User: The target is ubiquitin-40S ribosomal protein S31 from Anaeramoeba flamelloides.

Target sequence: MKIYIITERARTITLEVADSTEIMHIKLQIMINEGTPIELQKIVFNEEELEENRTLKSYNIVNESTLYLFRLERQVGEADMTDERKVFETFENL

Starting antibody Fv, each chain numbered sequentially: VH: QVQLQQSGPELVRPGVSVKISCKGSGYTPKYELTHWVKQSHAESLEWIGVIDDDYGLPNYNQKFKDKATMTVDISSSTAYLELARLTSEDSAIYYCARRLYGTITLAYWGQGTLVTVSS VL: DIVMTQTPKFLLVSAGDKVTITCKASQSIDDDLTWYQQKPGQSPKLLIYYASTRYAGVPDRFTGSGYGTDFTFTISTVQAEDLAVYFCQQTYDLPLTFGGGTKVEIK

Here is the predicted structure of the unmutated complex.
């Protein structure tokens, strides 16, 4: 099925997806096509922010549906990879 | 620490293909990207494209669309760049790179792979 | 494609001098501008991103500024180990594009 993503720059991204597609995969396709980091994406459908681990079907998103992309504010400084790297290294050592 | 290890230098004849590998070590988060960059000389860097490490979804710079093919092997955490129908203009150092978390800034770079196309 | 025009192409300086490098974008890129250092025989190293944010471990003699189209990179007191080619790069839009580089040599 086909869905449309409208960005803050008034650009439209068209994605070919399945109703079983997860929101995280939508965010990945947006990052690949436009360059907006996944961590900064807010996707909205019918005034509801979409959660990454849910499917398009779970939100009743159908063919020709329009979604809106908003860019979240960046966190500078402590938003670098240092803290996430420490957490990952801890899990690897368990 | 993120480390990217690339395959060794290639000396090839015109008209053949070459395939360069890039293997990540250390932490590799799900839904990560591998970028490829060409350096033709000390002052010429060109972005070839990006591919995701999970689905293999590529985005190519249009300049390289008919020259380069990016792929991934998810099981080995290895990305590949294949260059087709090589000419002397393809002689360069090729880098893989990964983004800094929360950005698309290229923070982690492989050591580079020298490709030399002999005439 | 967004064109990044980097000047100067070459600088010959003495240790202790101030180095200034300029990067101009063909359209507004907000603050989505990155600076790299590439020493001889090495890969590019991230110095500054978002125009002015120093990457972890980068000495504070390296600074960046700018917004929109005009960006400046400065080494306040250049040291011998700063011999490198410096590149700007925009991360505003795909394809990602680089400036032409600035070779900095120390007398």
């Amino acid at each position: 099925m086909k869905i449309y993503i409208i960005t803050e720059r008034a650009r439209t991204i068209t994605l070919e997806v399945a109703d079983s597609t997860e929101i995280m995969h939508i965010k990945l396709q947006i990052m690949i096509n436009e360059g907006t980091p996944i961590e900064l994406q807010k996707i909205v459908f019918n005034e509801e922010e979409l959660e990454e681990n849910r499917t398009l079907k779970s939100y009743n998103i159908v063919n020709e549906s329009t979604l809106y992309l908003f860019r979240l504010e960046r966190q500078v400084g402590e938003a670098d990879m240092t803290d996430e790297r420490k957490v990952f290294e801890t899990f690897e050592n368990l | 620490q993120v480390q990217l290890q690339q395959s060794g230098p290639e000396l090839v004849r015109p008209g053949v293909s070459v395939k360069i590998s890039c293997k990540g070590s250390g932490y590799t988060p799900k839904y990560e990207l591998t970028h490829w960059v060409k350096q033709s000389h000390a002052e010429s860097l060109e972005w070839i494209g990006v591919i995701d490490d999970d689905y293999g979804l590529p985005n190519y710079n249009q300049k390289f669309k008919d020259k380069a093919t990016m792929t991934v092997d998810i099981s080995s955490s290895t990305a590949y760049l294949e260059l087709a129908r090589l000419t002397s203009e393809d002689s360069a150092i090729y880098y893989c790179a990964r983004r800094l978390y929360g950005t698309i800034t290229l923070a982690y770079w492989g050591q580079g792979t020298l490709v030399t196309v002999s005439s | 494609d967004i064109v990044m025009t980097q000047t100067p192409k070459f600088l010959l300086v003495s240790a202790g001098d101030k180095v200034t490098i300029t990067c101009k974008a063909s359209q507004s890129i907000d603050d989505d501008l990155t600076w790299y250092q590439q020493k001889p025989g090495q890969s590019p190293k991230l110095l500054i991103y978002y125009a002015s944010t120093r990457y972890a471990g980068v000495p504070d003699r390296f600074t960046g500024s700018g917004y929109g189209t005009d960006f400046t990179f400065t080494i306040s007191t250049v040291q011998a180990e700063d011999l490198a080619v410096y590149f700007c790069q925009q991360t505003y839009d795909l394809p990602l594009t680089f400036g032409g580089g600035t070779k900095v040599e120390i007398k």

Advisor: All structures and effects described here come from computer predictions rather than measurements.

User: What does light Y92W do in CDR-L3?

Advisor: Predicted affinity is essentially unchanged, so the starting design remains the current lead. Both aromatics rest against target R9 and hydrogen-bond to it through their backbone, which needs no particular side chain.

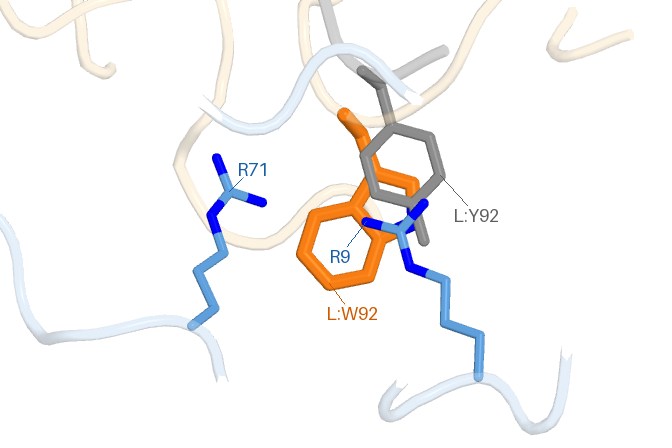
Light Y92W near target R9 and R71, with the old side chain gray, the new one orange and target residues blue. Throughout, dashed lines are the polar contacts of just the one model drawn; some don't hold up in repeat predictions, and the text doesn't count them.

User: And light L94I, in the same loop?

Advisor: Predicted binding is weaker. Leucine lies against target E34, whereas isoleucine meets I32 in a shifted pose, and heavy N59 loses its hydrogen bond to the I32 backbone. Branching nearer the backbone may fit poorly here.

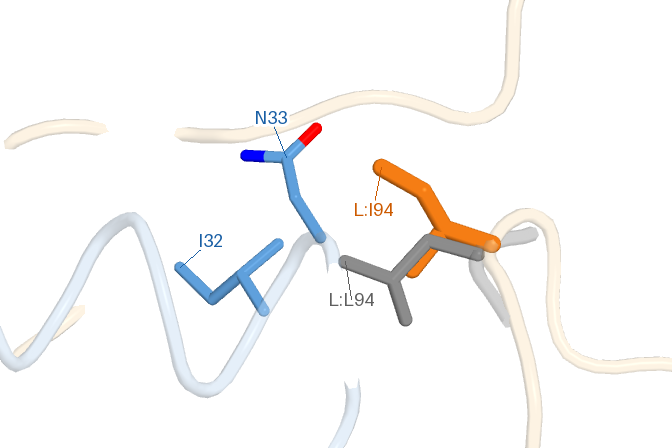
Light L94I near target I32 and N33, with the old binder overlaid on the new pose.

User: What about heavy G102V in CDR-H3?

Advisor: Predicted affinity decreases sharply. Glycine grazes target P37, E39 and L40, while valine yields no reliable pose. The loop probably needs glycine's small size or flexibility.

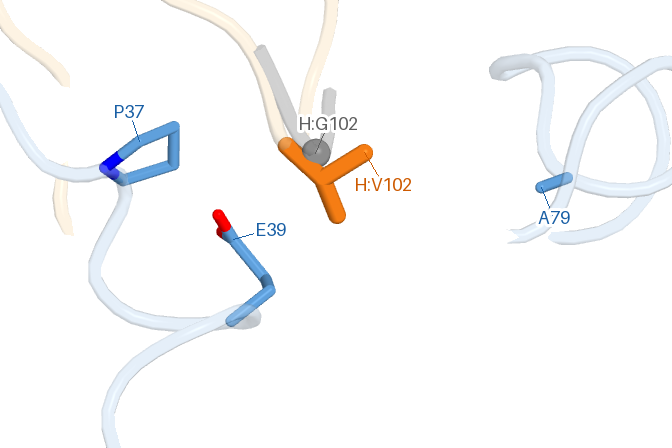
Heavy G102V overlaid on the earlier pose, near target P37, E39 and A79.

User: How does heavy N59L fare in CDR-H2?

Advisor: It weakens predicted binding. Leucine still touches target I32, but cannot make asparagine's hydrogen bond to that residue's backbone. The pose changes, suggesting the bond helps position the antibody.

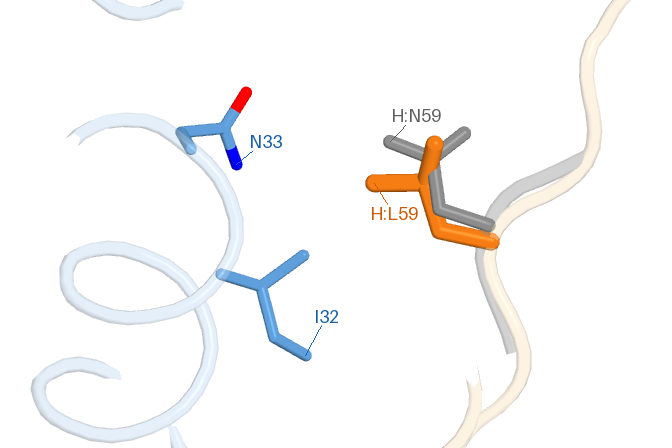
Heavy N59L near target I32 and N33, with the old binder overlaid on the new pose.

User: And heavy D52L, also in CDR-H2?

Advisor: Predicted affinity decreases. Both residues contact target L28, and the shifted pose even adds a salt bridge between light D32 and target R9. These contacts leave the decline unexplained.

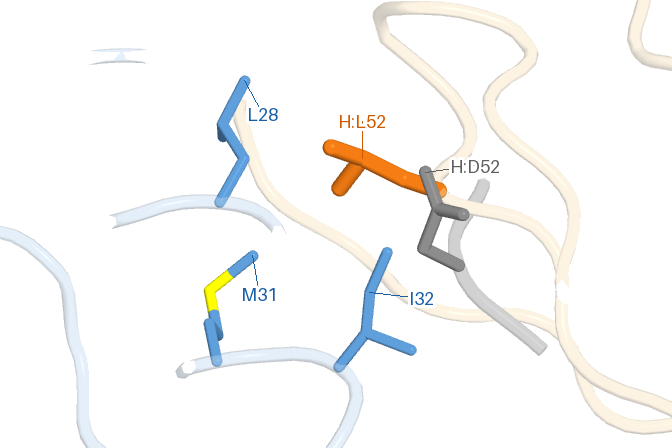
Heavy D52L beside target L28, M31 and I32.

User: What happens with heavy R99A in CDR-H3?

Advisor: Binding is predicted to be weaker. Arginine lies against target M31 and pairs its charge with E39; alanine does neither. Heavy L33, D52 and Y55 also lose contacts with target M31 or L28, so arginine probably steadies the wider interface.

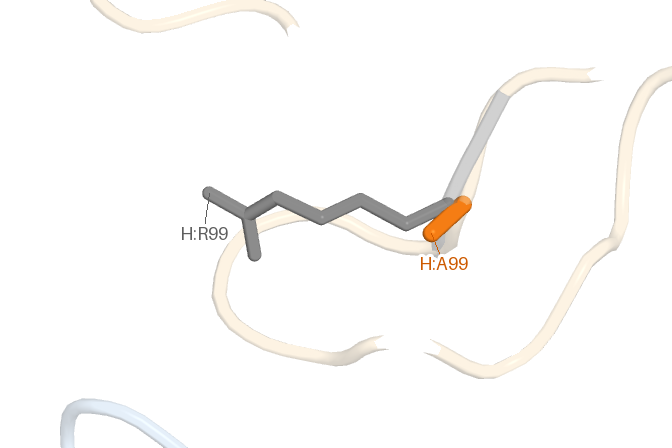
Heavy R99A, with the old binder overlaid on the new pose and no target residue close enough to draw.

User: What about heavy I51L in CDR-H2?

Advisor: Predicted affinity falls. Isoleucine only brushes target I32, and leucine makes no lasting contact. Yet heavy L33, D52 and Y55 again lose contacts, suggesting that isoleucine supports the loop's shape.

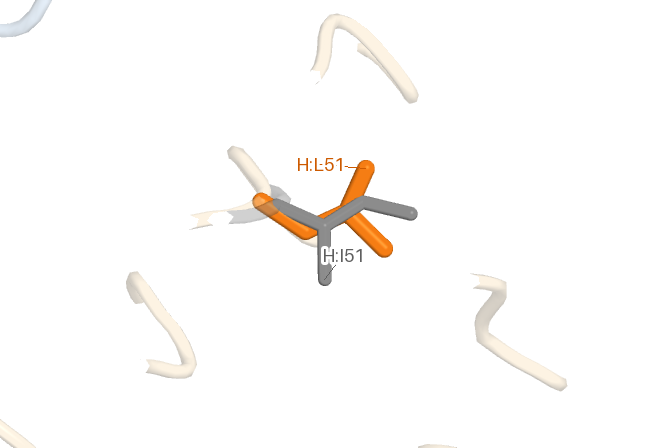
Heavy I51L, with the old binder overlaid on the new pose and no target residue close enough to draw.

User: What does heavy P58S + light Y92I do?

Advisor: Predicted affinity increases, making this the current lead. Serine, like proline, skims target I32, while isoleucine gives up most of tyrosine's contact with R9. The shifted pose brings heavy L57 onto target I32 and light L94 onto G35, though light D93 loses its salt bridge to R11. Closer packing may explain the gain, but neither mutation can be credited alone.

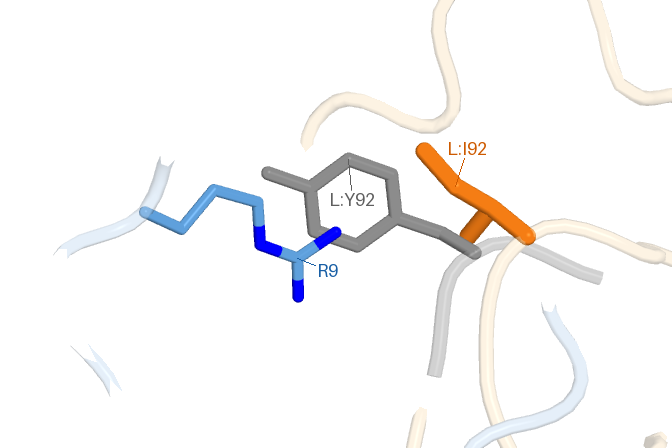
Light Y92I beside target R9.

User: And heavy L33V in CDR-H1?

Advisor: Predicted binding is stronger, and this becomes the current lead. Leucine contacts target M31, while valine reaches both M31 and I32. Heavy Y31 gains a hydrogen bond to target E22, although heavy L57 leaves L28 and I32. The smaller hydrophobic side chain may seat the target helix better.

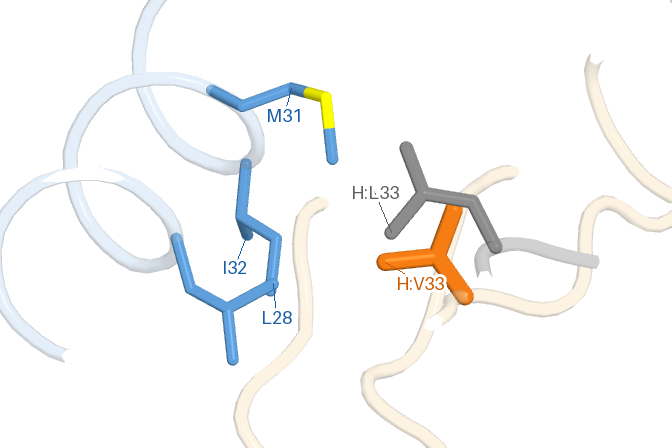
Heavy L33V beside target L28, M31 and I32.

User: How about heavy I104T in CDR-H3?

Advisor: Predicted affinity holds steady, so the current lead stays. Isoleucine touches target M31 and G35, while the smaller, polar threonine touches P37 instead. This position apparently need not be hydrophobic.

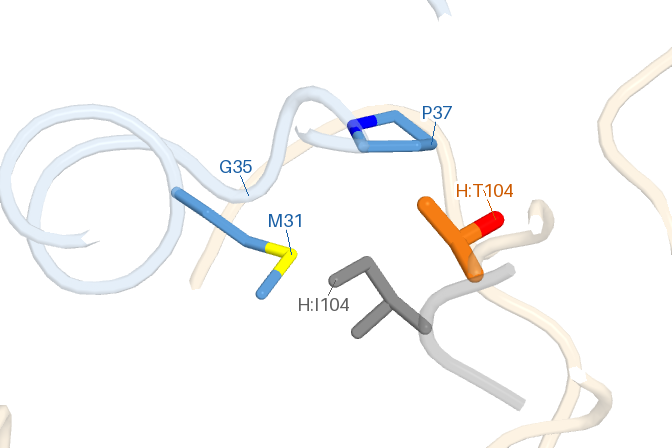
Heavy I104T beside target M31, G35 and P37.

User: And heavy I104Q?

Advisor: Predicted affinity increases, and this design becomes the current lead. Glutamine keeps isoleucine's contacts with target M31 and G35 and adds a hydrogen bond to the G35 backbone. Its reach and amide tip plausibly offer what threonine cannot. Light D93 also gains salt bridges to target R9 and R11, while heavy Y27 loses F88 and heavy Y31 loses its E22 bond.

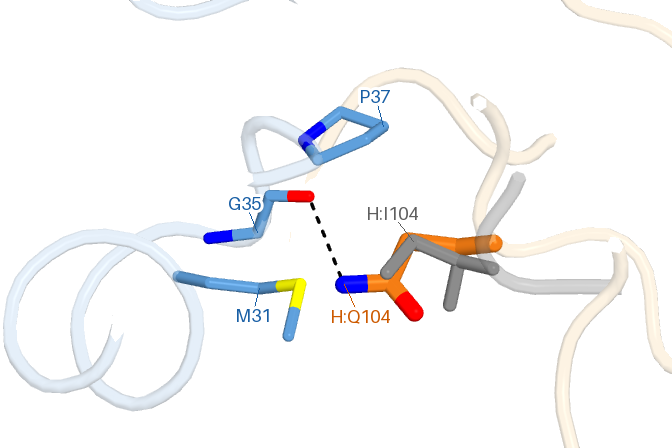
Heavy I104Q beside target M31, G35 and P37.

User: What does heavy Y108R do at the end of CDR-H3?

Advisor: It makes little difference to predicted binding and is not kept. Tyrosine has no persistent target contact. Arginine places a positive charge near target R85, but any repulsion seems tolerated.

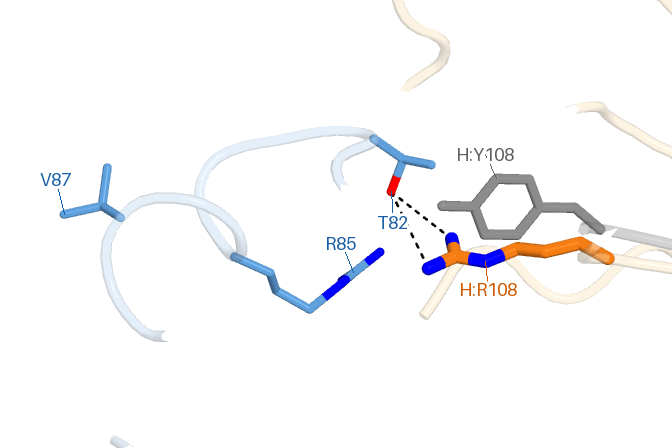
Heavy Y108R near target T82, R85 and V87.

User: And heavy Y108F?

Advisor: Predicted affinity stays level, and the current lead stands. Neither ring consistently contacts the target, so the hydroxyl appears dispensable.

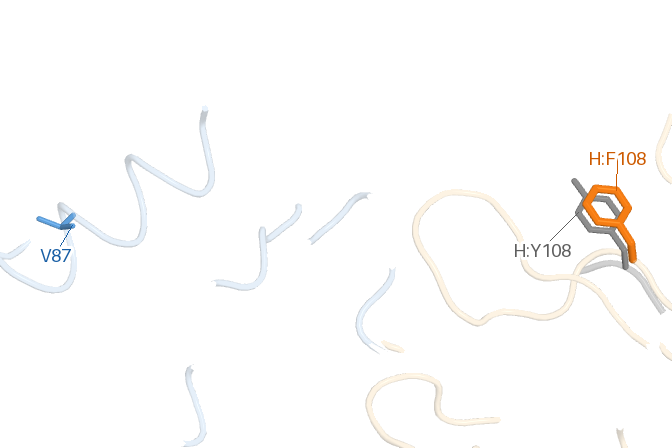
Heavy Y108F near target V87.

User: What about heavy Y55E in CDR-H2?

Advisor: Predicted binding is about the same, so tyrosine stays. Its ring rests on target H25 and L28, whereas glutamate hydrogen-bonds to H25. The polar contact may offset the lost packing.

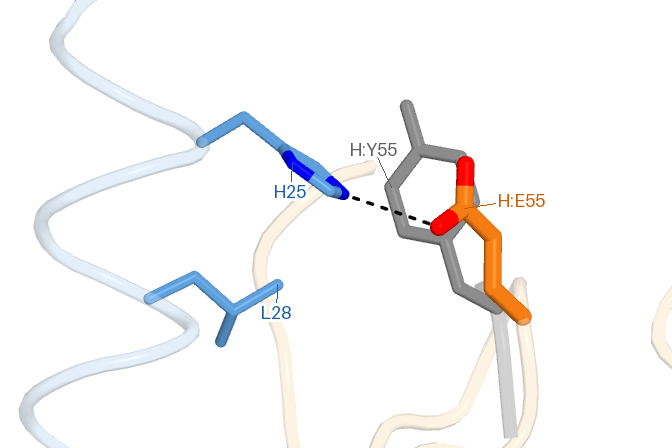
Heavy Y55E beside target H25 and L28.

User: How does heavy T103S fare in CDR-H3?

Advisor: Predicted affinity barely moves, and threonine is retained. Both small side chains just graze target P37. Light D93 loses its salt bridge to target R9 without evident cost.

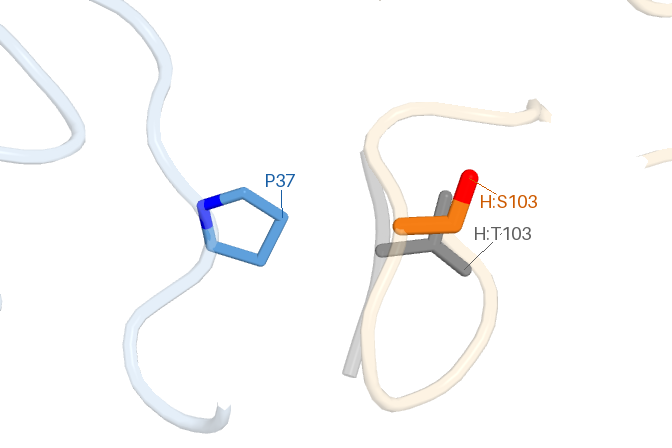
Heavy T103S beside target P37.

User: And heavy T103W + light L94T?

Advisor: Predicted binding is much weaker. Tryptophan trades the slight target P37 contact for packing against R74. Threonine keeps leucine's contact with target E34, loses G35, and hydrogen-bonds to the N33 and E34 backbones. Meanwhile, salt bridges from light D31 to target R74 and light D93 to R9 disappear. The bulky ring may disturb R74, but the mutations' effects cannot be separated.

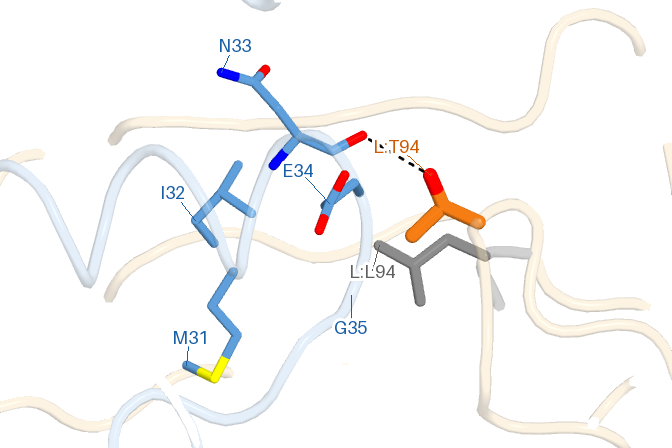
Light L94T beside target M31, I32, N33, E34 and G35.

User: What about heavy Y101S + Q104D in CDR-H3?

Advisor: Predicted affinity is similar, leaving the current lead in place. Serine largely gives up tyrosine's packing against target E39 and E78. Aspartate swaps glutamine's M31 and G35 contacts for P37 and a salt bridge to R71, which may compensate for the losses.

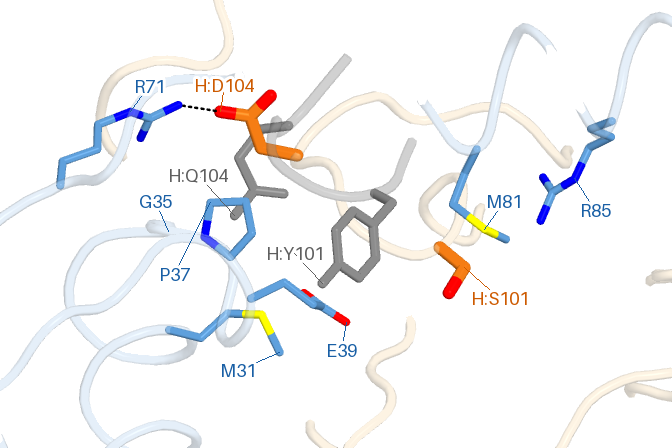
Heavy Y101S + Q104D near target M31, G35, P37, E39, R71, M81 and R85.

User: And heavy Y101F?

Advisor: Predicted binding is effectively unchanged, so it is not kept. Phenylalanine still lies against target E39 and touches D83 instead of E78, suggesting the hydroxyl matters little.

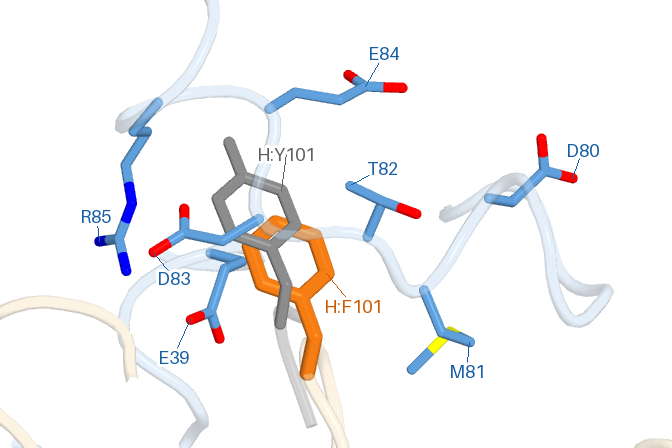
Heavy Y101F near target E39 and the stretch from D80 to R85.

User: Which design comes out best overall?

Advisor: The one carrying heavy L33V + P58S + I104Q and light Y92I. Its predicted binding is much stronger than the starting design's, and its interface is modelled with confidence.

Final sequence: VH: QVQLQQSGPELVRPGVSVKISCKGSGYTPKYEVTHWVKQSHAESLEWIGVIDDDYGLSNYNQKFKDKATMTVDISSSTAYLELARLTSEDSAIYYCARRLYGTQTLAYWGQGTLVTVSS VL: DIVMTQTPKFLLVSAGDKVTITCKASQSIDDDLTWYQQKPGQSPKLLIYYASTRYAGVPDRFTGSGYGTDFTFTISTVQAEDLAVYFCQQTIDLPLTFGGGTKVEIK

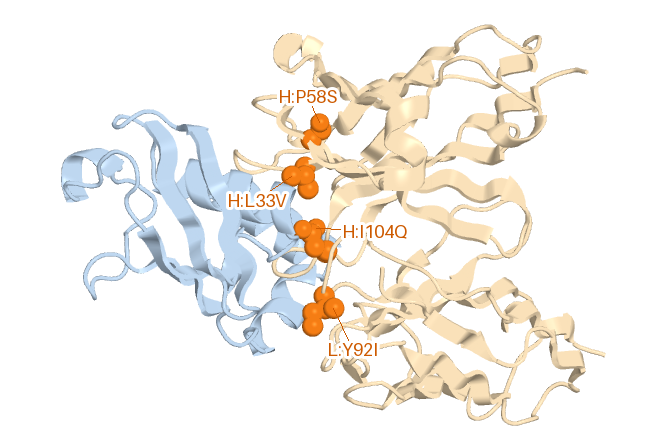
The final complex, with the target pale blue, the binder pale orange and side chains that differ from the start as orange spheres.

User: What does this target want from a binder?

Advisor: The predictions favor close packing on the target helix bearing L28, M31 and I32, supplied by heavy Y31, V33, V50, D52 and L57, with valine preferred to leucine at heavy 33. They also favor amides that reach the target backbone: heavy N59 at I32 and N33, and heavy Q104 at G35. Light L94 covers target E34 and G35.

Around that core, the charges are complementary. Heavy R99 pairs with target E39, while light D31, D32 and D93 meet target R74, R71 and R9/R11, respectively. Heavy 55, 101 and 108 tolerate the substitutions tried.

The predictions argue against valine in place of heavy G102, alanine at heavy 99, leucine at heavy 51, 52 or 59, isoleucine at light 94, and the pairing of heavy T103W + light L94T.